# Antibody swaps against 5-carboxymethyl-2-hydroxymuconate Delta-isomerase

Target, the isomerase from Vogesella: MPHLYLEYSDNLAGFDAATALQQANLALEASGQFSEIDIKSRASMVSCYQVGTARDPQRAFIHARLAILEGRSEAVQQTLAQLVLDALLVHCPADPAQDVQVSCEIQQIARASYAKQHRHGQP

Starting Fv, with VH and VL each numbered sequentially: VH: QVQLVQSGAEVKKPGASVKVSCKASGYTFTSYYINWMRQAPGQGLEWMGWIITSNDFKKYADKFQGRVTFTLDTSISTAYMELSRLRSDDTAVYYCARVSRASYALDYWGQGTLVTVSS VL: DVVMTQSPLSLPVTLGQPASISCRSSQSLGKRKLYIILHWYLQKPGQSPQLLIYKESNRASGVPDRFSGSGSGTDFTLKISRVEAEDVGVYYCMQALGFLLTFGQGTKLEIK

This is the structural model for those sequences.
């Protein structure tokens, strides 16, 4: 645990989600909050979406949810959200015709309802 | 006109500490991270770490972990770098620079602060 | 740590001639040019470094169009189409994978 969930609209031509996820994972490791191997991220390109009430094909979004165990301070949570947001912004396409909203939220997981086991592989 | 103005040159003895200031103007200080670099005489640039100006989170390069401390005074738009237990090989020009969040480039640099460590 | 290796380390050039500086990373910085966090800086004699090229190929404000950057993966190049006297200094590449910054060793450009 942590789990990073990235969702983005399919109208972001050239967006390299894999590179954005790698940058995000590296930034999360650099935060000192997690063991490297525990950081699990994934991305979903969404083909059925709408931004606002207009049917504007130039409106786009990239949204991340970072699920972490409860107990970290609000300041730490804000820093983690900021680091993930920055990784997304650096990799966000710069098409001036598009209106892109980029966001990250923290989701806290209650310890009482979380279970995990690591089955260690052999080299 | 973005500007980063650093404190003046310092001469220190081995074992002492030095604190270099970096005062920002011409932009919203809390919107950009501050990075610290140094450059020994005749040598290349070396990254020391960064600080997030909006929440005081710090990342230090491994080489400096345990000897360097970054701090802020956001009321006067100023970042500080303190390096402790100085050695003669810490003699260098120390730079602050802000990083652009859209590119992660160091787009504006301070003028540099020479720190000389000699017995 | 990502190691950045520049070549040449010293580059004497005749005024008006082209110059080329190579930068190689120990890890891939990405294949898509628009997303490569690789920057170039120029440190003129007696001055602080200044941003020259950001994200592989974008010129910083005020940088003449005789400067261009290219490359992907592990190999990057800065080119100057016609060297002028004001181009003298040390050129550095820099990467920021994981927001951990690494500079190349520098390439000193001099007029012959």
């Amino acid at each position: 645990m942590p789990h990073l969930y990235l969702e983005y609209s399919d109208n972001l031509a050239g967006f390299d989600a894999a590179t954005a996820l790698q940058q995000a994972n590296l930034a999360l490791e650099a935060s000192g909050q997690f063991s490297e191997i525990d950081i699990k991220s994934r991305a979903s390109m969404v083909s059925c979406y709408q931004v606002g009430t207009a049917r504007d094909p130039q409106r786009a979004f990239i949204h991340a949810r970072l699920a972490i165990l409860e107990g970290r301070s609000e300041a730490v949570q804000q820093t983690l959200a900021q680091l993930v947001l920055d990784a997304l912004l650096v990799h966000c396409p710069a098409d001036p015709a598009q209106d892109v909203q980029v966001s990250c939220e923290i989701q806290q997981i209650a310890r009482a309802s979380y279970a995990k086991q690591h089955r260690h592989g052999q080299p | 006109q973005v500007q980063l103005v650093q404190s003046g040159a310092e001469v220190k003895k081995p074992g002492a500490s030095v604190k270099v200031s970096c005062k920002a103007s011409g932009y919203t200080f809390t919107s950009y991270y501050i990075n610290w670099m140094r450059q020994a005489p005749g040598q290349g640039l070396e990254w020391m770490g960064w600080i997030i100006t909006s929440n005081d989170f710090k990342k230090y390069a491994d080489k400096f972990q345990g000897r360097v401390t970054f701090t802020l005074d956001t009321s006067i738009s100023t970042a500080y770098m303190e390096l402790s237990r100085l050695r003669s090989d810490d003699t260098a020009v120390y730079y602050c620079a802000r990083v652009s969040r859209a590119s992660y480039a160091l787009d504006y640099w301070g003028q540099g602060t020479l720190v000389t460590v000699s017995s | 740590d990502v190691v950045m290796t520049q070549s040449p380390l010293s580059l004497p050039v005749t005024l008006g001639q082209p110059a080329s500086i190579s930068c190689r990373s120990s890890q891939s910085l990405g294949k898509r040019k628009l997303y490569i966090i690789l920057h170039w800086y120029l440190q003129k004699p007696g001055q602080s470094p200044q941003l020259l090229i950001y994200k592989e190929s974008n010129r910083a404000s005020g940088v003449p169009d005789r400067f261009s950057g290219s490359g992907s993966g592990t190999d990057f190049t800065l080119k100057i189409s016609r060297v002028e006297a004001e181009d003298v200094g040390v050129y550095y590449c820099m990467q920021a994978l994981g927001f951990l910054l690494t500079f190349g060793q520098g390439t000193k450009l001099e007029i012959k």

All structures and outcomes here are computed predictions about the interface, not measurements.

## The VH loops and CDR-L1

Trial 1. What do VH N55T in CDR-H2 and VH A102L in CDR-H3 do to the starting design?

Prediction: The pair scores far above the start and becomes the parent, the design on which further swaps are made. VH T55 keeps the hydrogen bond to target T79 and adds packing against Q78, plausibly through its methyl group. VH L102, like alanine, only grazes target L89 and V90, while VH I52 now meets target L83. Neither swap can take sole credit.

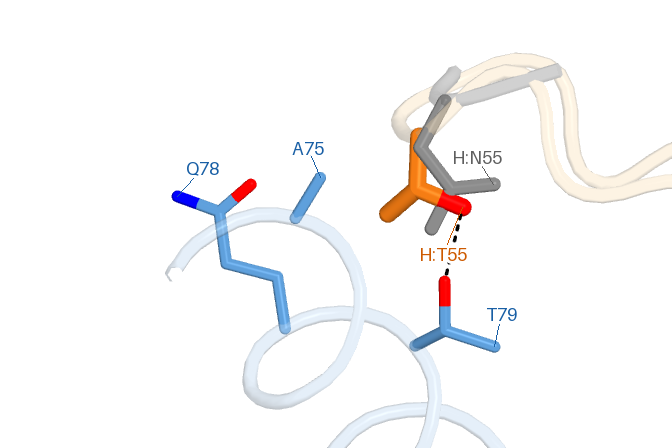
VH N55T beside target A75, Q78 and T79, with the old side chain gray, the new one orange and the target blue. In every panel, a dashed line is a polar contact in that particular model; the text counts only contacts that most of the models share.

Trial 2. How does VH S103A fare with VL Y35E?

Prediction: The swaps are tolerated, ranking about level with the parent, which is kept. VH position 103 still just brushes target V90. In CDR-L1, VL E35 trades hydrogen bonds to the target backbone at G14 and F15 for bonds with the D16 backbone and H91. Its negative charge near D16 may offset any gain.

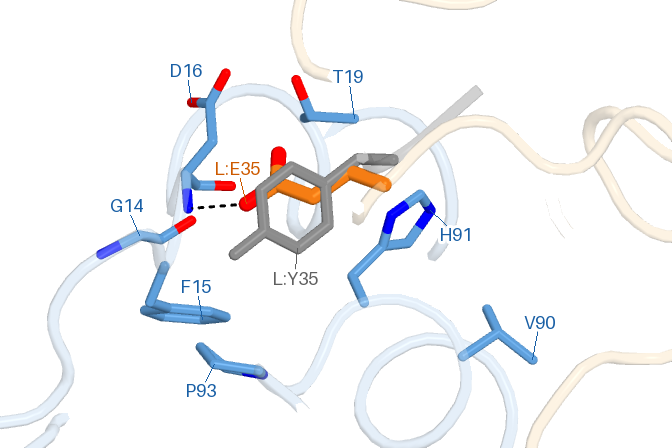
VL Y35E among target G14, F15, D16 and H91.

## CDR-L3 and its neighbors

Trial 3. What follows from VH L102V and VL G98S?

Prediction: The variant ranks lower than the parent. VH position 102 stays peripheral, but the backbone hydrogen bonds from VL positions 96 and 98 to target Q23 disappear, and VL F99 shifts from target Q23 and D86 toward L26. Glycine may permit a loop shape that serine resists.

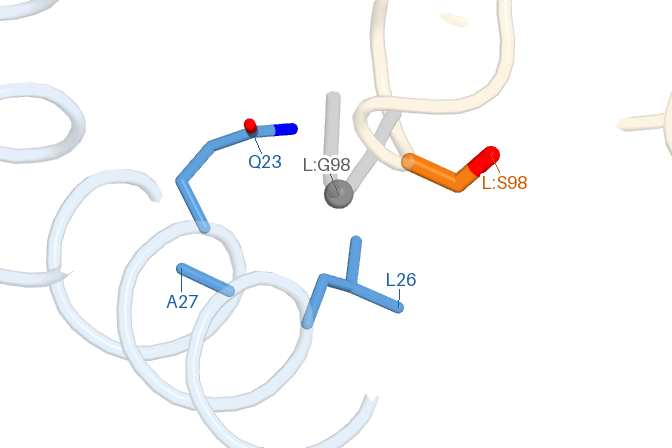
VL G98S near target Q23, L26 and A27.

Trial 4. What does VL F99L do alone?

Prediction: It is expected to reduce affinity. The phenylalanine lies against target Q23, A27, D86 and A87, whereas leucine holds no lasting contact, and VL A96 loses its bond to target Q23. A broad, flat ring seems better suited to spanning these two helical stretches.

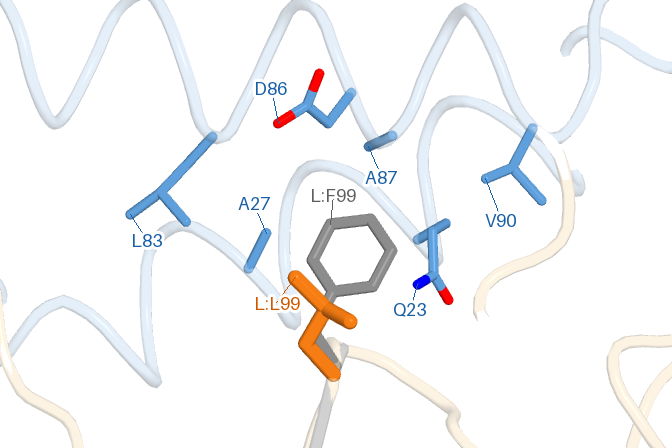
VL F99L facing target Q23, A27, D86 and A87.

Trial 5. What about VH F57N with VL F99M?

Prediction: The calculation strongly disfavors the pair. In the parent, VH F57 rests on target S31 and T79, and VL F99 bridges the helices. Losing both rings probably removes much nonpolar packing, but the variant cannot be placed reliably, so its contacts are unknown.

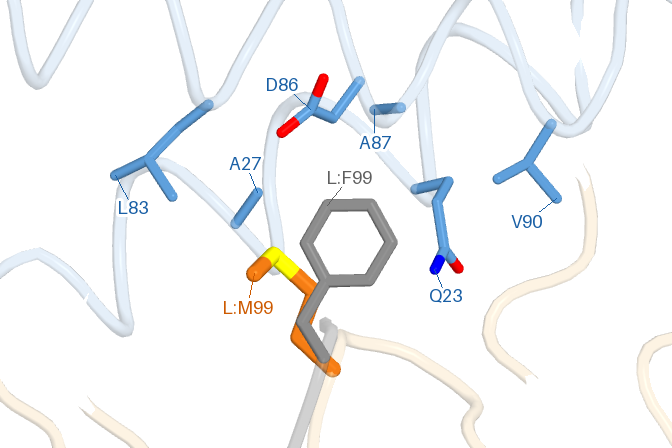
VL F99M with target Q23, A27, D86 and A87.

## CDR-L1 and the VH contacts

Trial 6. How do VL R32K and VL Y35N compare with the parent?

Prediction: They score above it, and both are carried forward. VL K32 preserves the positive charge and the packing against target D16. VL N35 gives up the bond to target F15 and some packing, but keeps the G14 bond and adds one from its own backbone to H91. A small, neutral polar residue may suit this spot beside an acidic loop, though the swaps are not tested separately.

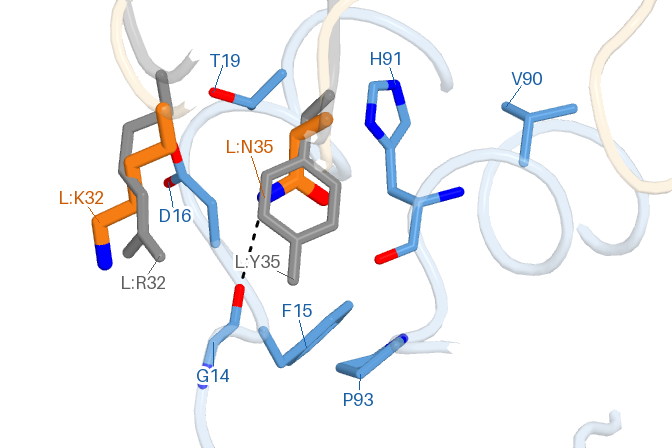
VL Y35N and VL R32K near target G14, F15, D16 and H91.

Trial 7. What happens with VH T55H and VL I37Y?

Prediction: This variant ranks far lower, with no dependable binding geometry. The parent fits VH T55 against target Q78 and T79, and VL I37 against target Q23, V90 and H91. Rings in place of these compact, branched side chains may crowd either site.

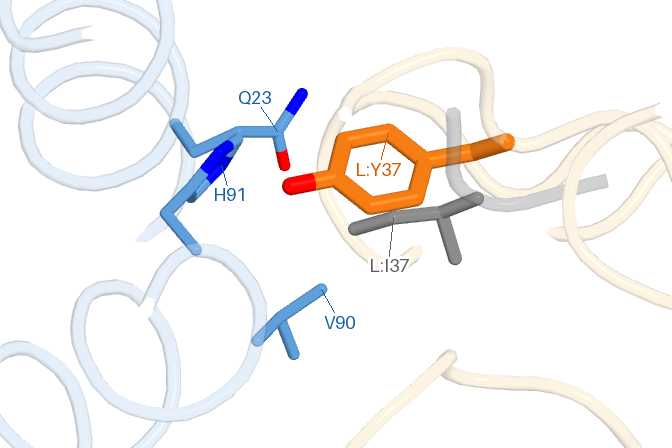
VL I37Y beside target Q23, V90 and H91.

Trial 8. Where do VH F57T and VH R101Y rank?

Prediction: They score far below the parent, and the modelled placement is uncertain. Tyrosine cannot reproduce the salt bridge from VH R101 to target D86, and threonine offers target S31 and T79 less surface than phenylalanine. Either loss could matter.

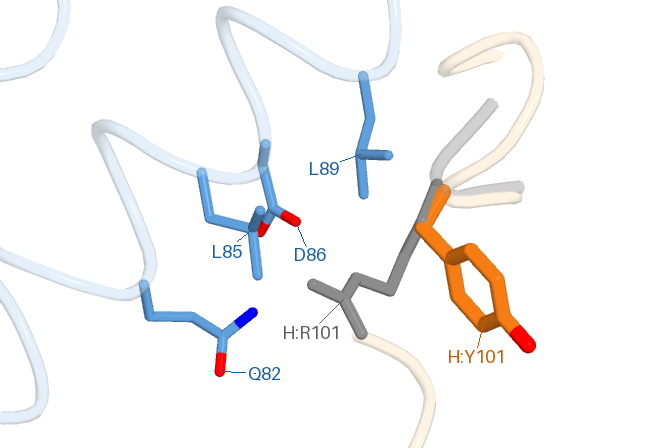
VH R101Y, overlaid on the parent's pose, near target Q82, L85, D86 and L89.

## Around target Q23 and V90

Trial 9. What comes of VL I37W with VL L97N?

Prediction: The pair is disfavored by the calculation. VL W37 touches the same target residues as isoleucine, while VL N97 exchanges packing on target L26 for a hydrogen bond to Q23. Although VL K32 gains a salt bridge to target D16, VL N35 loses both hydrogen bonds, perhaps because the bulky tryptophan displaces CDR-L1.

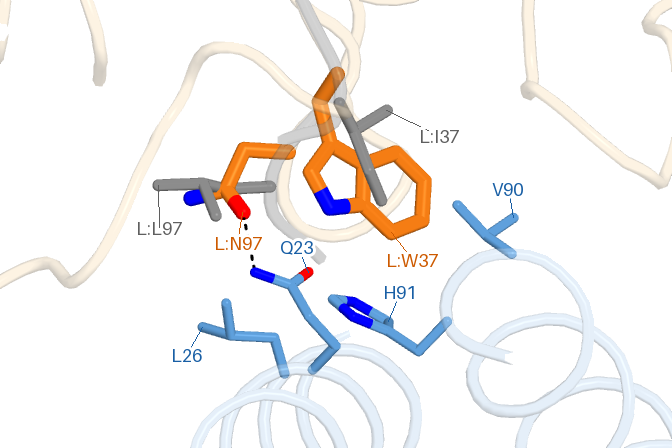
VL I37W and VL L97N with target Q23, L26, V90 and H91.

Trial 10. How does VH F57T fare alongside VL F99S?

Prediction: The combination is expected to reduce affinity sharply. No trustworthy arrangement emerges, but small hydroxyl side chains are unlikely to cover the helical surface that the two phenylalanines occupy.

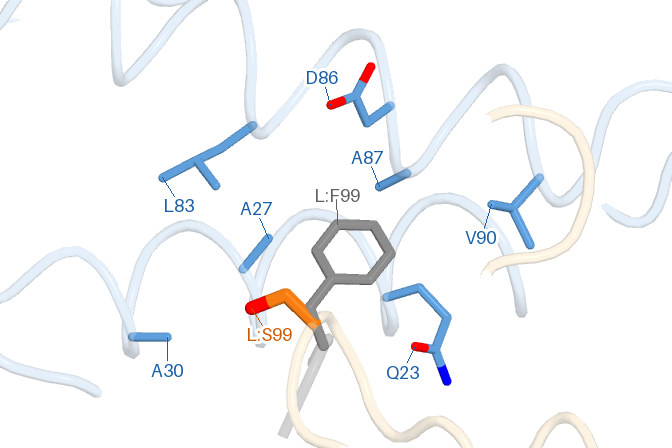
VL F99S among target Q23, A27, D86, A87 and V90.

Trial 11. What if VL I37Y is paired with VL G98T?

Prediction: The design falls far below the parent, and its contacts cannot be assigned with confidence. Both swaps add bulk where the parent meets target Q23, which could disturb the packing of VL I37 and the backbone bond from VL G98.

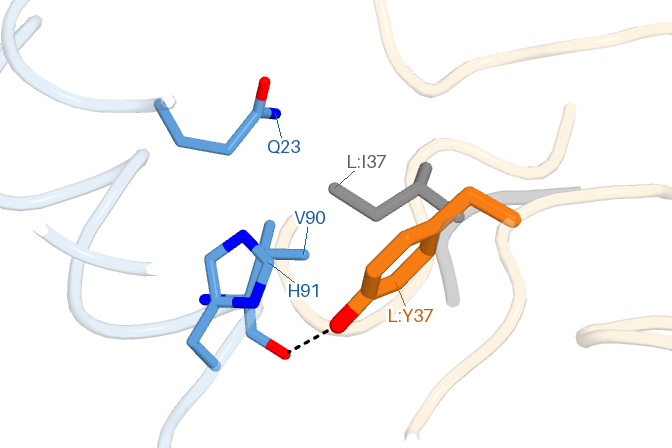
VL I37Y facing target Q23, V90 and H91.

Trial 12. What is the effect of VH S103M and VL G98I?

Prediction: They are predicted to be very damaging. VH M103 makes no persistent contact where serine skimmed target V90. VL I98 reaches target A27 and D86 but forfeits the backbone bond to Q23, and VL N35 loses its two bonds. The new packing apparently comes with a poorer seating of VL.

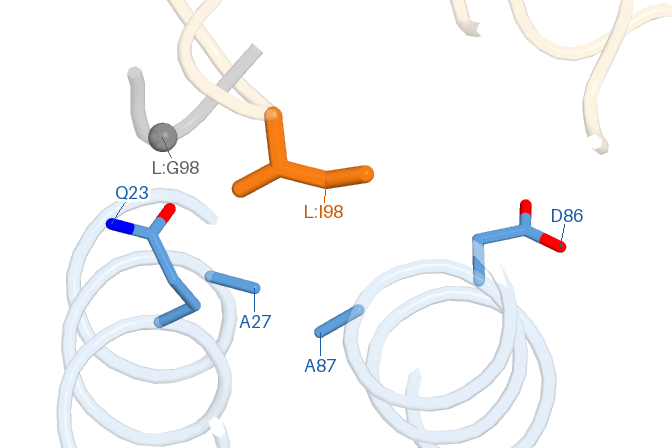
VL G98I near target Q23, A27, D86 and A87, with the parent overlaid on the variant's pose.

## CDR-H2, CDR-H3 and the target helices

Trial 13. How do VH T55N and VL F99L perform together?

Prediction: They rank far lower than the parent. VH N55 retains the bond to target T79 but loses the Q78 packing. VL L99 only skims the patch that phenylalanine covers, and the bond from VL A96 to target Q23 is lost, as in trial 4.

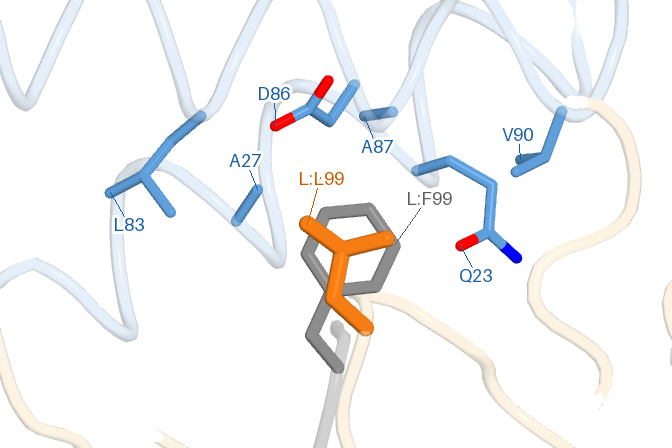
VL F99L beside target Q23, A27, L83, D86 and A87.

Trial 14. What changes with VH I52M and VH S54T?

Prediction: The rank is essentially unchanged, and the parent stays. VH M52 extends its packing from target L83 to T79 and Q82, and VH T54 forms a hydrogen bond to target Q82, which serine hardly reaches. These added contacts do not explain the level result.

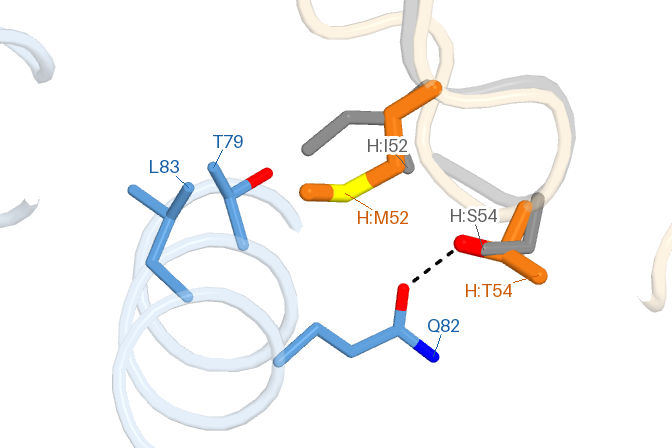
VH I52M and VH S54T against target T79, Q82 and L83.

Trial 15. What results from VH T55Y and VL K55M?

Prediction: The pair is heavily disfavored, leaving the binding mode unresolved. In CDR-L2, methionine cannot donate the hydrogen bond that VL K55 gives the backbone of target V90. Tyrosine may also be too large for the threonine's place beside target Q78 and T79.

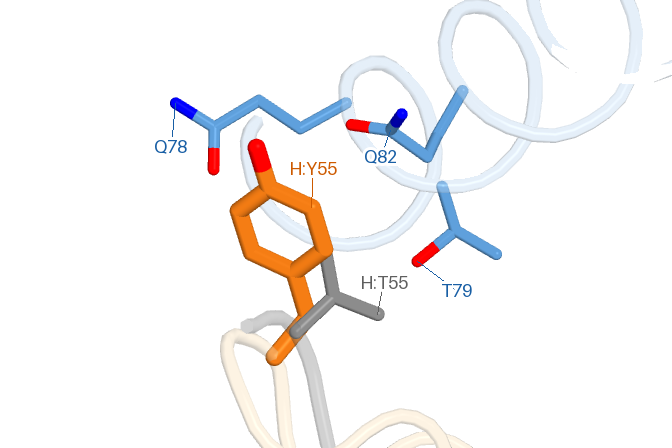
VH T55Y near target Q78, T79 and Q82.

Trial 16. What do VH Y104R and VL F99G bring?

Prediction: The variant scores far below the parent and has no reliable placement. Glycine removes the VL F99 ring altogether, while arginine puts a charge where VH Y104 lightly touches nonpolar target V90. Their shares of the loss cannot be separated.

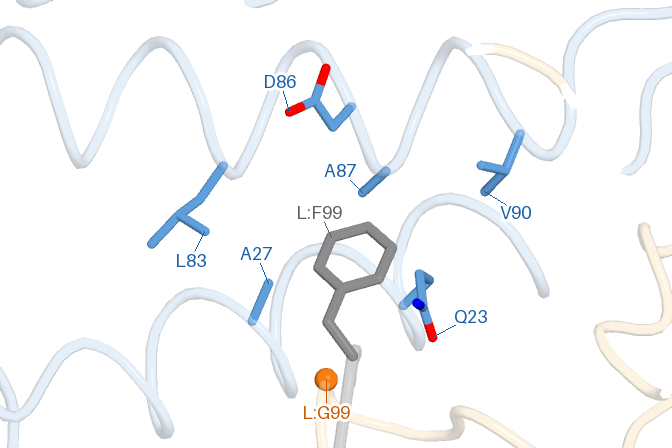
VL F99G, overlaid on the parent's pose, with target Q23, A27, D86, A87 and V90.

Trial 17. What does VH Y104W do alone?

Prediction: It is expected to enhance affinity and is kept. Tyrosine scarcely reaches target V90, whereas tryptophan lies against both D86 and V90. Its larger ring system probably fills spare room between CDR-H3 and the helix.

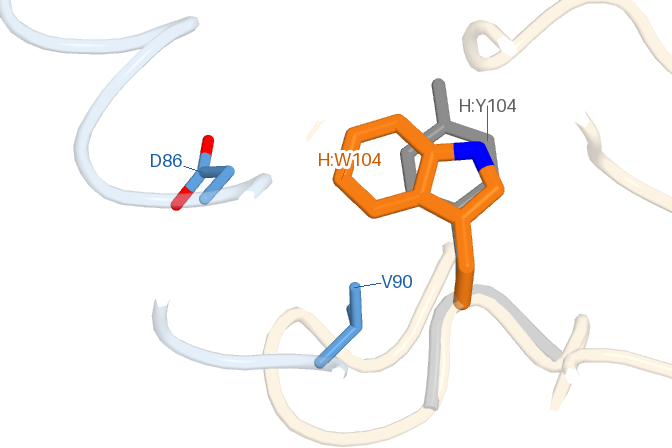
VH Y104W beside target D86 and V90.

## The whole interface

The best design ranks far above the start and carries VH N55T, A102L and Y104W with VL R32K and Y35N.

Its sequence: VH: QVQLVQSGAEVKKPGASVKVSCKASGYTFTSYYINWMRQAPGQGLEWMGWIITSTDFKKYADKFQGRVTFTLDTSISTAYMELSRLRSDDTAVYYCARVSRLSWALDYWGQGTLVTVSS VL: DVVMTQSPLSLPVTLGQPASISCRSSQSLGKKKLNIILHWYLQKPGQSPQLLIYKESNRASGVPDRFSGSGSGTDFTLKISRVEAEDVGVYYCMQALGFLLTFGQGTKLEIK

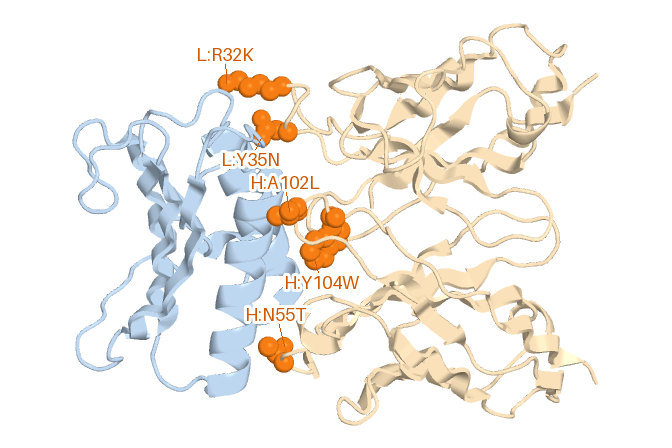
The final complex, with the target pale blue, the binder pale orange and side chains that differ from the start as orange spheres.

The predictions favor aromatic and aliphatic cover over the target's helices. Single swaps support phenylalanine at VL 99, across target Q23, A27, D86, A87 and V90, and tryptophan at VH 104. Around them, VH F57 covers target S31 and T79, VH W50 and I52 meet target L83, VH L102 reaches target L89, and VL L97 meets target L26.

The favored polar anchors are VH R101 and Y33 at target D86, VL K55 at the backbone of target V90, and the backbones of VL A96 and G98 at target Q23. Paired swaps suggest, less firmly, compact residues elsewhere: threonine at VH 55, asparagine at VL 35, isoleucine at VL 37 and glycine at VL 98, with a positive residue at VL 32 beside target D16.

The calculations argue against replacing either phenylalanine, adding a side chain at VL 98, placing rings at VH 55 or VL 37, or removing the charged anchors. Extra contacts alone do not ensure a higher rank.